# Mutating a minibinder against 8-oxo-dGTP diphosphatase

A proline sat in a loop just beyond one strand of the target, 8-oxo-dGTP diphosphatase from Bacillota, offering its nonpolar ring to an 85-residue helical minibinder.

Target sequence: MEHRKNIVVVLKGLILHKGTVLIVQRAPHDEVGGGTWELVGGGMRFGEELEAALIREIEEEVGLTVTVEKVLYAATFQTHPTRQVVILTYLCTSEQHEVILSKEHIHYCWATKDEARQLLPPAIVYDFEKNGVFSLAEWR

Starting binder: VRRYLRRFRRYRRRALRKARRLGNDVPLLREFFRTQRANQVRALEVAEEEGLSLERWFRSGMEYLRAAVDAFHRGIPAEDAPRFD

This is the structural model for those sequences.
């Protein structure tokens, strides 16, 4: 009965450029969630600062250098009986809009609010609704 | 909402029965389902309040739940289990 239970921290960037937000589509693979749209981000490494980890993940995944503005919300859910994810979602801005995807993603979209509401999975849409993310004035 | 919770409970029953057959940690899986039921109730309430499709929300949540439970049944370590948001 001595199962190791882990809590991991995943950082996500809501990346704004000229009124639109970058969302990305996961590549098909043997994981559940292939083809699902999500925010750019990934797990922090032991010893990393939060914003530095996010900046690193964004550069790795989409080739952008961003300014991290502020935290928007935190959420949590389990992905396994012994694994819990804490998501910290940050508002970010980018002067660049040219995206260079890593192998982890197959498509991207600089989305309006309506496009994001349509493409993102229900869980993310509901987190956005709950936390007033769709009310950001800079997001068209 | 009531019919979605019946579907959830039916799945829970099957999953716990399978865990018992496989000799897995049934108490741990039961605890996981308790948390997941609470999440499903909250999600359905939000979807109803926002006028969103209850079926779409329920199916999305069940997809992730089934993946986690499948990994658990197969003895896949948590760090190797399917990842999603």
């Amino acid at each position: 009965m001595e199962h190791r239970k882990n809590i991991v921290v995943v950082l996500k960037g809501l990346i704004l450029h000229k009124g639109t937000v970058l969302i990305v589509q996961r590549a098909p693979h043997d994981e559940v969630g292939g083809g699902t749209w999500e925010l750019v981000g990934g797990g922090m490494r032991f010893g990393e600062e939060l914003e530095a980890a996010l900046i690193r993940e964004i550069e790795e995944e989409v080739g952008l250098t961003v300014t991290v503005e502020k935290v928007l919300y935190a959420a949590t859910f389990q992905t396994h009986p012994t694994r819990q994810v804490v998501i910290l979602t940050y508002l970010c801005t980018s002067e660049q809009h040219e995206v260079i995807l890593s192998k982890e993603h197959i498509h991207y979209c600089w989305a309006t609010k309506d496009e994001a509401r349509q493409l993102l999975p229900p869980a993310i849409v509901y987190d956005f609704e709950k936390n007033g993310v769709f009310s950001l004035a800079e997001w068209r | 909402v009531r019919r979605y919770l019946r579907r959830f409970r039916r799945y829970r029953r099957r999953a716990l029965r399978k865990a018992r057959r496989l000799g897995n940690d049934v108490p741990l899986l039961r605890e996981f389902f308790r948390t997941q039921r609470a999440n499903q109730v909250r999600a359905l309430e939000v979807a109803e309040e926002e006028g969103l499709s209850l079926e779409r929300w329920f199916r999305s949540g069940m997809e992730y739940l089934r993946a986690a439970v499948d990994a658990f049944h197969r003895g896949i370590p948590a760090e190797d289990a399917p990842r999603f948001d």

That proline, Pro81, belonged to a target patch running from Gln78 to Thr82. The binder also lay against target Val32 and a target helix bearing Pro122 and Tyr126. All structures and changes in binding were predicted by computation, and none was confirmed by measurement.

A script made each variant by mutating the working design, meaning the best binder so far. Mutations were carried forward only where stated.

## E31Q+F32D

Binder Glu31 formed a salt bridge with target Lys5, while its neighbour in helix 2, Phe32, rested against target Gln78, His80 and Pro81. Following E31Q+F32D, predicted binding was greatly reduced. The binder could not be placed reliably, so new contacts were unknown. Burying a carboxylate where a ring had been was probably costly, although Glu31 lost its charge too.

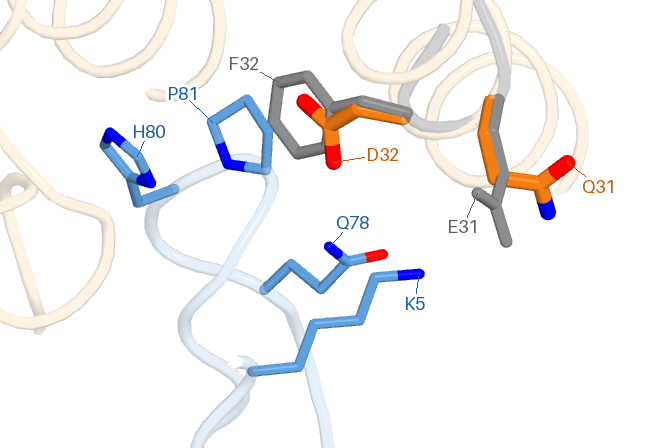
E31Q+F32D laid onto the earlier pose, with old side chains gray, new ones orange, and target Lys5, Gln78, His80 and Pro81 blue. These views use one predicted model apiece and draw its polar contacts as dashes; the description keeps to bonds found in a majority of the models.

## F32R+D85L

Binder Phe32 covered the target's Pro81 patch, and the terminal Asp85 grazed target Glu38, Phe77, Pro121 and Ile124. The model said F32R+D85L severely weakened the interface. No dependable pose emerged. Arginine is large, but its flexible, charged chain may have been a poor substitute for a flat nonpolar ring.

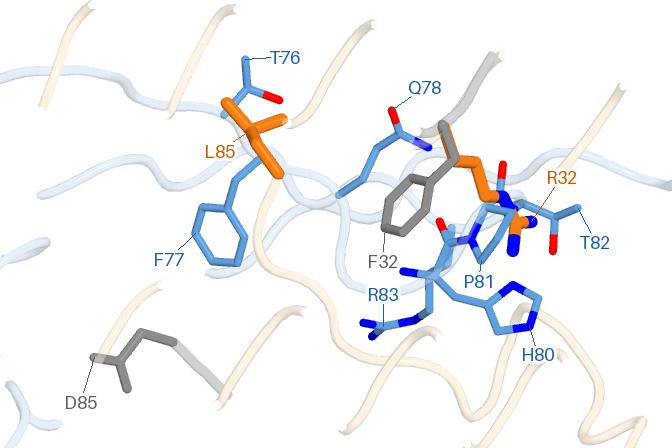
F32R+D85L laid onto the earlier pose, near target Phe77, Gln78, His80 and Pro81.

## W57F+F72I

In binder helix 3, Trp57 met target Pro122, Ala123 and Tyr126, and Phe72 met target Pro81. W57F+F72I was predicted to make a far looser binder than the working design. Its position on the target was uncertain. Both replacements were hydrophobic, suggesting that size or shape mattered at one or both sites.

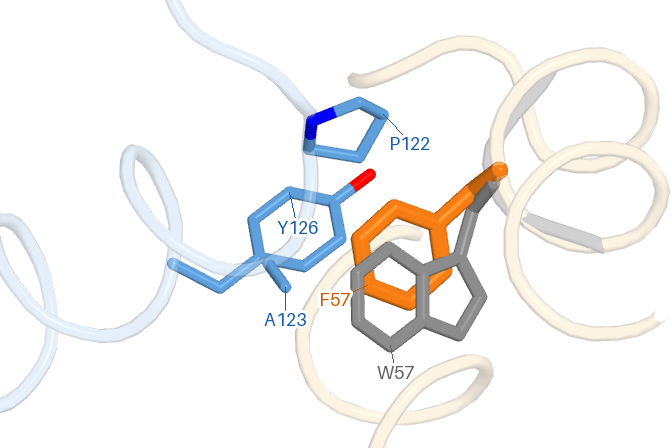
W57F laid onto the earlier pose, beside target Pro122, Ala123 and Tyr126.

## D25T+F84Q

The binder loop residues Asp25 and Phe84 touched target His3 and Thr79, respectively. With D25T+F84Q, the binder was expected to hold the target much more loosely. No trustworthy complex was obtained. Polar glutamine may have covered Thr79's methyl group poorly, or threonine may have disturbed the loop leading into helix 2.

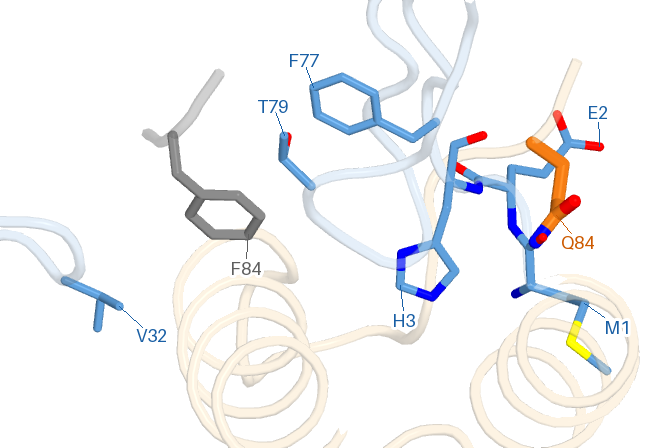
F84Q laid onto the earlier pose, with target His3, Val32, Phe77 and Thr79.

## Q36M+W57V

Binder Gln36 only brushed target Gln78, whereas Trp57 spanned target Pro122, Ala123 and Tyr126. Against the target, the Q36M+W57V form was predicted to perform about on a par with the working design, and it was not kept.

Met36 still brushed Gln78, Val57 retained only Tyr126, and the pose shifted. Binder Tyr64 gained target Phe77 and Ala123, and binder Ala68 gained target Thr79. Meanwhile binder Phe32, Val46 and Glu50 parted from target His80, Tyr126 and the like-charged Glu129, respectively. New packing and less repulsion may have offset the missing ring. Since Trp57 was replaceable here, suspicion for the earlier loss leaned toward F72I.

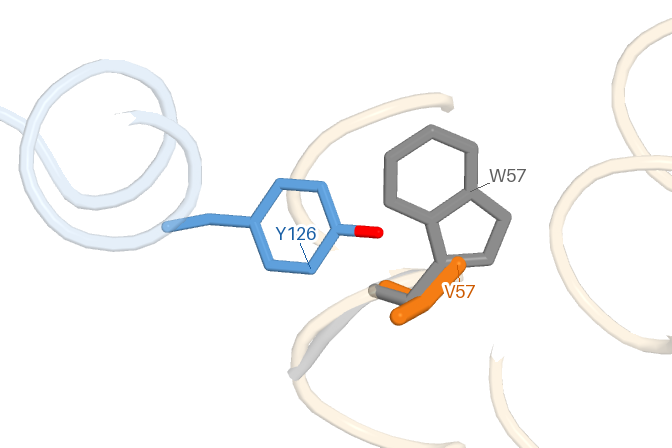
W57V beside target Tyr126, with the old binder laid onto the new pose.

## F32M+Y64H

Binder Phe32 lay on target Gln78, His80 and Pro81, and Tyr64 skimmed target Thr36 and Pro121. For F32M+Y64H, computed binding deteriorated sharply relative to the working design. The model found no convincing arrangement. Even nonpolar methionine may have lacked the flat face this patch suited, though Y64H could also have been responsible.

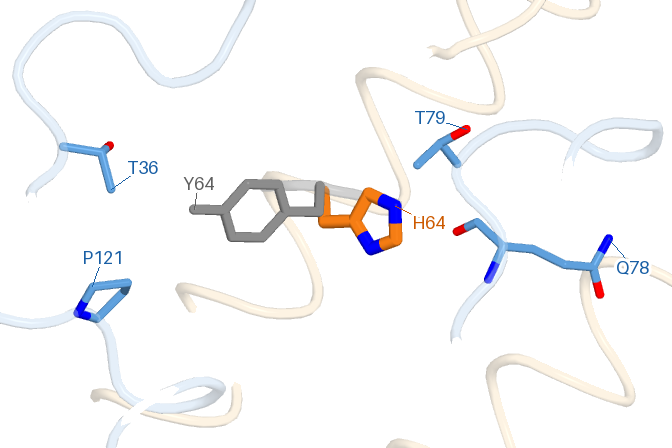
Y64H laid onto the earlier pose, near target Thr36, Gln78, Thr79 and Pro121.

## F32N+A78V

Binder Phe32 shared target His80 with the binder loop residue Ala78, which also touched target Thr82. Following F32N+A78V, predicted binding fell steeply. The contacts could not be resolved. Asparagine would supply less nonpolar surface, and branched valine might have crowded a space that fitted alanine.

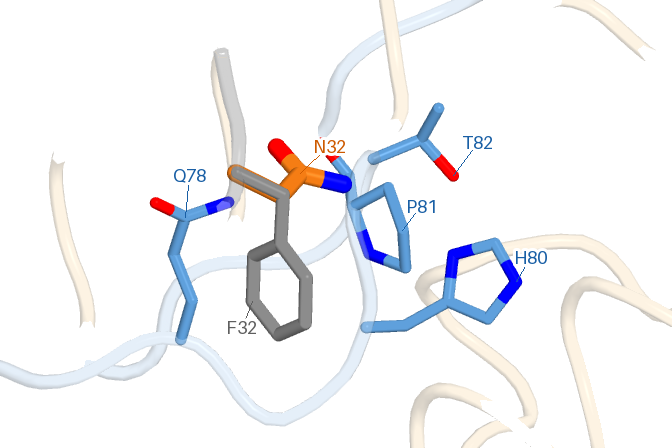
F32N laid onto the earlier pose, with target Gln78, His80, Pro81 and Thr82.

## L28A+A71L

Binder Leu28 nestled against target His3, Pro81 and Thr82, while Ala71 just reached target His80. According to the model, L28A+A71L greatly weakened the interface. No pose was credible. Trimming Leu28 plausibly left a gap that extra bulk on a different helix could not fill.

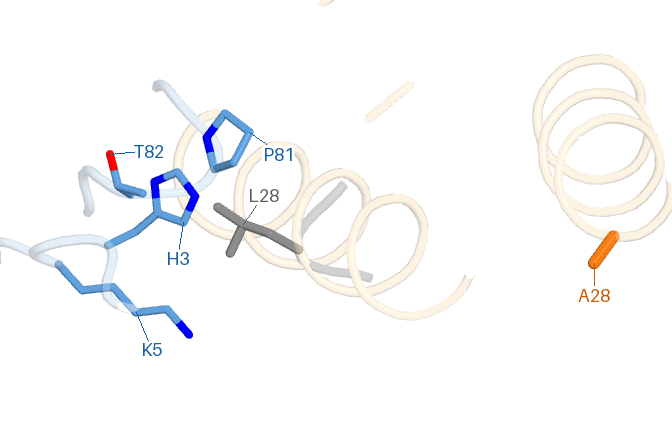
L28A laid onto the earlier pose, among target His3, Lys5, Pro81 and Thr82.

## L29V+Q36H

Binder Leu29 and Gln36 made glancing contact with target Pro81 and Gln78, respectively. L29V+Q36H was predicted to give a much looser binder than the working design. Its placement was unreliable, and such faint original contacts did not explain the loss. Valine's low preference for helices was one possible factor.

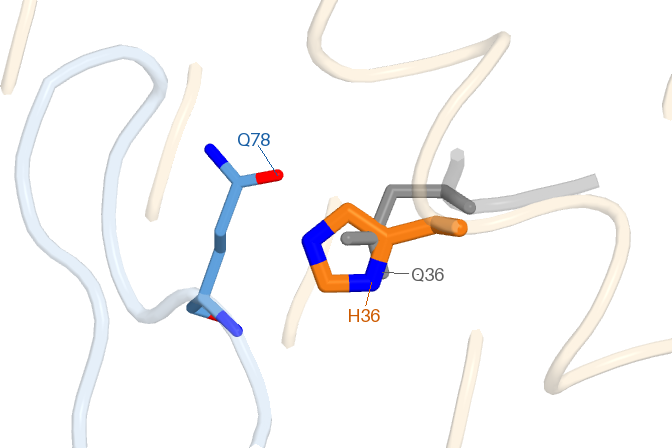
Q36H laid onto the earlier pose, next to target Gln78.

## F32N+A68T

Binder Phe32 pressed on the target's Pro81 patch, where Ala68 lightly touched target Thr79, His80 and Pro81. With F32N+A68T, the binder was expected to grip the target far more loosely. Again no clear pose formed. F32N had now fared badly with two different partners, pointing toward the lost ring without isolating it.

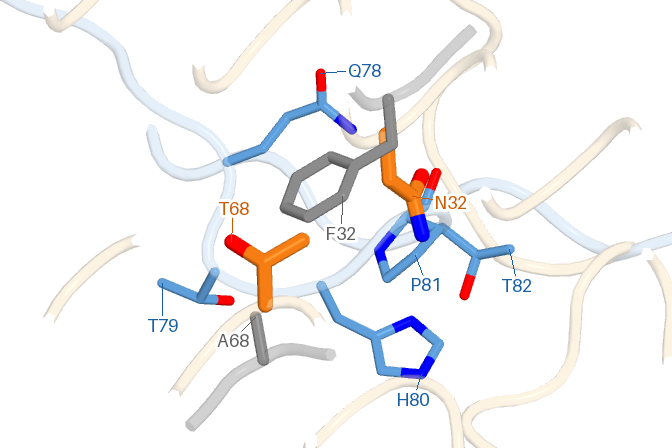
F32N+A68T laid onto the earlier pose, along target Gln78 through Thr82.

## R20K+L52R

Neither binder Arg20, in helix 1, nor Leu52, in the loop between helices 2 and 3, contacted the target consistently. The R20K+L52R form performed about as well as the working design in the prediction, and it was set aside.

Lys20 made no lasting contact. Arg52 formed a salt bridge with target Glu129 but approached the positive target Arg117, so attraction and repulsion may have cancelled. Binder Asp85 also gained packing against target Phe77 and a backbone hydrogen bond to target Lys12.

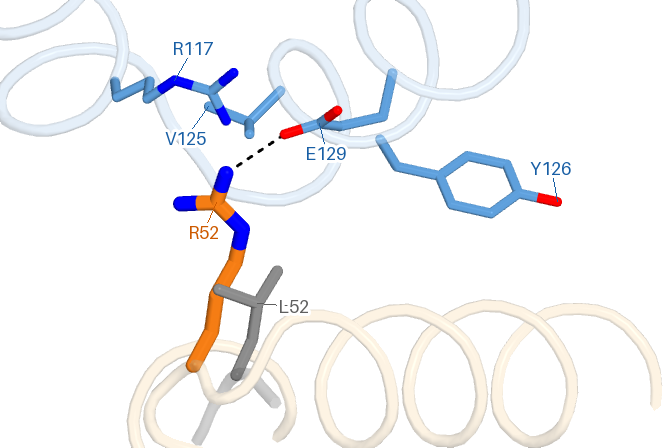
L52R with target Arg117, Val125, Tyr126 and Glu129.

## L29F+A78E

Binder Leu29 grazed target Pro81, and Ala78 sat against target His80 and Thr82. For L29F+A78E, modelled binding deteriorated greatly relative to the working design. No reliable contacts could be read. Both mutations added bulk around the same target loop, which may have had no room for it.

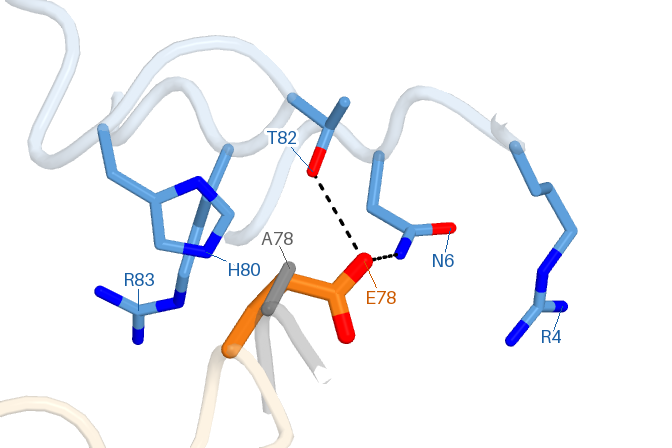
A78E with target Arg4, Asn6, His80, Thr82 and Arg83.

## L52F+A68G

Binder Leu52 had no lasting partner on the target, and Ala68 skimmed target Thr79, His80 and Pro81. Following L52F+A68G, predicted binding was enhanced, and this variant became the working design.

Phe52 settled against target Arg117 and Val125, while Gly68 kept alanine's light contacts. Binder Arg56 gained a hydrogen bond to the backbone of target Leu120, and binder Asp85 a backbone hydrogen bond to target Lys12. An uncharged ring can cover valine and arginine's hydrocarbon stem without the repulsion Arg52 faced. That was a plausible source of the gain, although A68G was never tested separately.

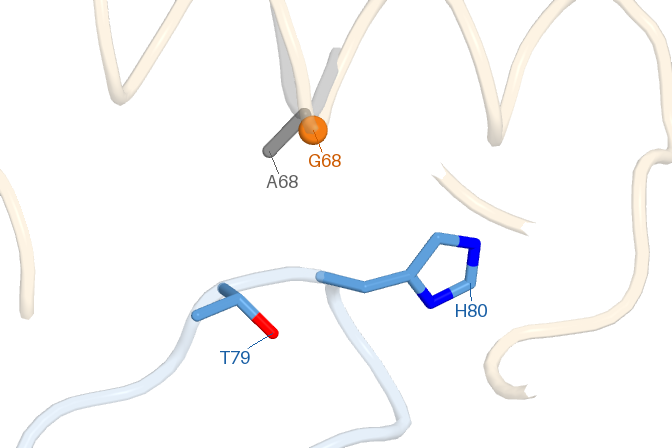
A68G beside target Thr79 and His80.

## F32V+F84Y

In the new working design, binder Phe32 still met target Gln78, His80 and Pro81, and Phe84 met target Thr79. The model said F32V+F84Y weakened the interface drastically. The binder had no well-defined position. Valine was perhaps too short to span the patch, though the hydroxyl added at position 84 may also have interfered.

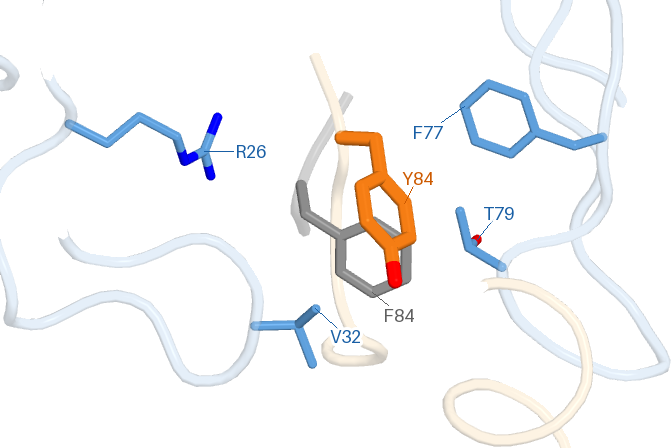
F84Y with target Arg26, Val32, Phe77 and Thr79.

## R56I+F72N

Binder Arg56 hydrogen-bonded to the backbone of target Leu120 and leaned on target Pro122, while Phe72 covered target His80 and Pro81. R56I+F72N was predicted to make the binder far looser than the working design. No pose could be trusted. Isoleucine could not make that hydrogen bond, and asparagine probably left the Pro81 patch poorly covered.

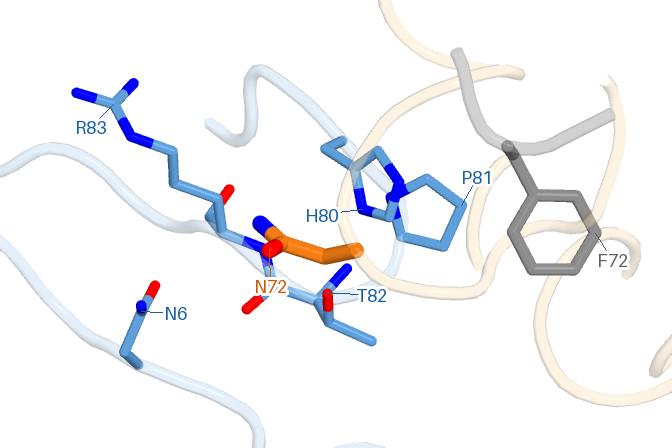
F72N laid onto the earlier pose, near target His80, Pro81 and Thr82.

## R56K+F72M

The same binder pair changed again: Arg56, beside target Leu120 and Pro122, and Phe72, beside target His80 and Pro81. With R56K+F72M, computed binding was much looser. The complex remained unresolved. Keeping the charge at 56 and nonpolar character at 72 was insufficient, suggesting that the shape of at least one side chain mattered.

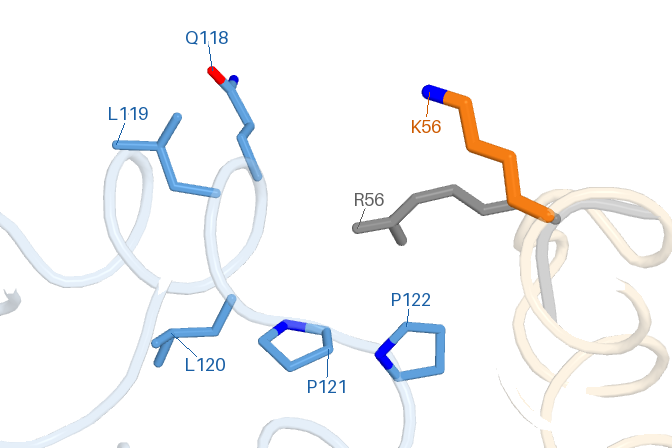
R56K laid onto the earlier pose, along target Gln118 through Pro122.

## R2E+R56Y

Binder Arg2, in helix 1, had no regular target contact, and Arg56 engaged target Leu120 and Pro122. Against the target, the R2E+R56Y form was predicted to perform better than the working design, and both mutations were kept.

Tyr56 lay against Pro122 without the hydrogen bond to Leu120, and Glu2 found no steady partner. Binder Glu31 lost its salt bridge to target Lys5, and binder Ala78 lost a contact with target Arg83. Aromatic rings often pair well with proline, which may explain the gain, though an indirect effect of R2E remained possible. Because arginine proved dispensable here, losing Phe72 became the likelier problem in the preceding two variants.

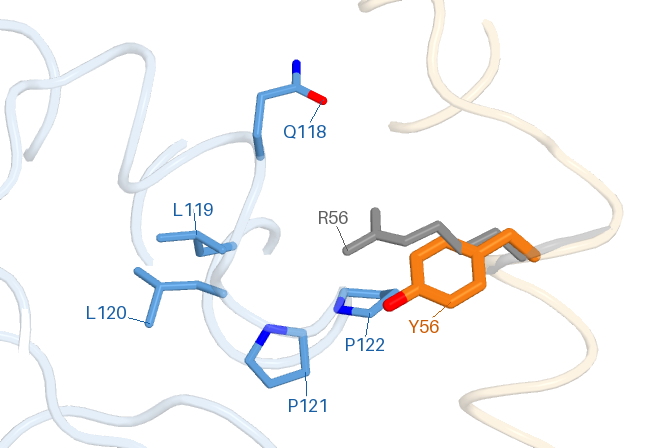
R56Y with target Gln118 through Pro122.

## The resulting design: R2E+L52F+R56Y+A68G

The overall best design carried these four mutations. It was predicted to bind far better than the starting binder, and its interface was modelled with confidence.

Final binder: VERYLRRFRRYRRRALRKARRLGNDVPLLREFFRTQRANQVRALEVAEEEGFSLEYWFRSGMEYLRAGVDAFHRGIPAEDAPRFD

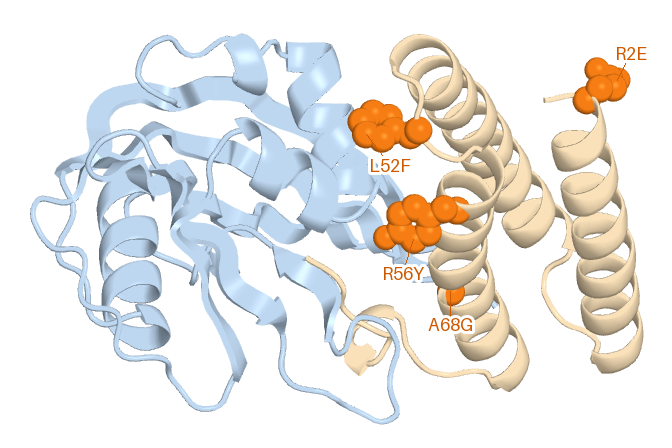
The whole final complex, with the target pale blue, the binder pale orange, and side chains that differ from the start as orange spheres.

## What this target wanted from a binder

The predictions favored aromatic cover for target His80 and Pro81, supplied by binder Phe32 and Phe72 and supported by nonpolar Leu28 and small Ala78. Every variant altering one of these fared far worse, as did both that altered binder Phe84 beside target Thr79. Mutations always came in pairs, so each individual role remained an inference.

Along the target helix, the predictions favored uncharged rings: binder Phe52 against target Arg117 and Val125, and binder Tyr56 against target Pro122. Binder Trp57 finished against target Pro122, Val125 and Tyr126, although valine was tolerated there alongside Q36M. Binder Glu63, Tyr64 and Ala67 covered target Val32.

The changes to avoid, on these predictions, were non-aromatic replacements at binder positions 32 and 72, even hydrophobic ones, a shortened side chain at 28, and added bulk at 68, 71 or 78, where the binder passed close to target His80.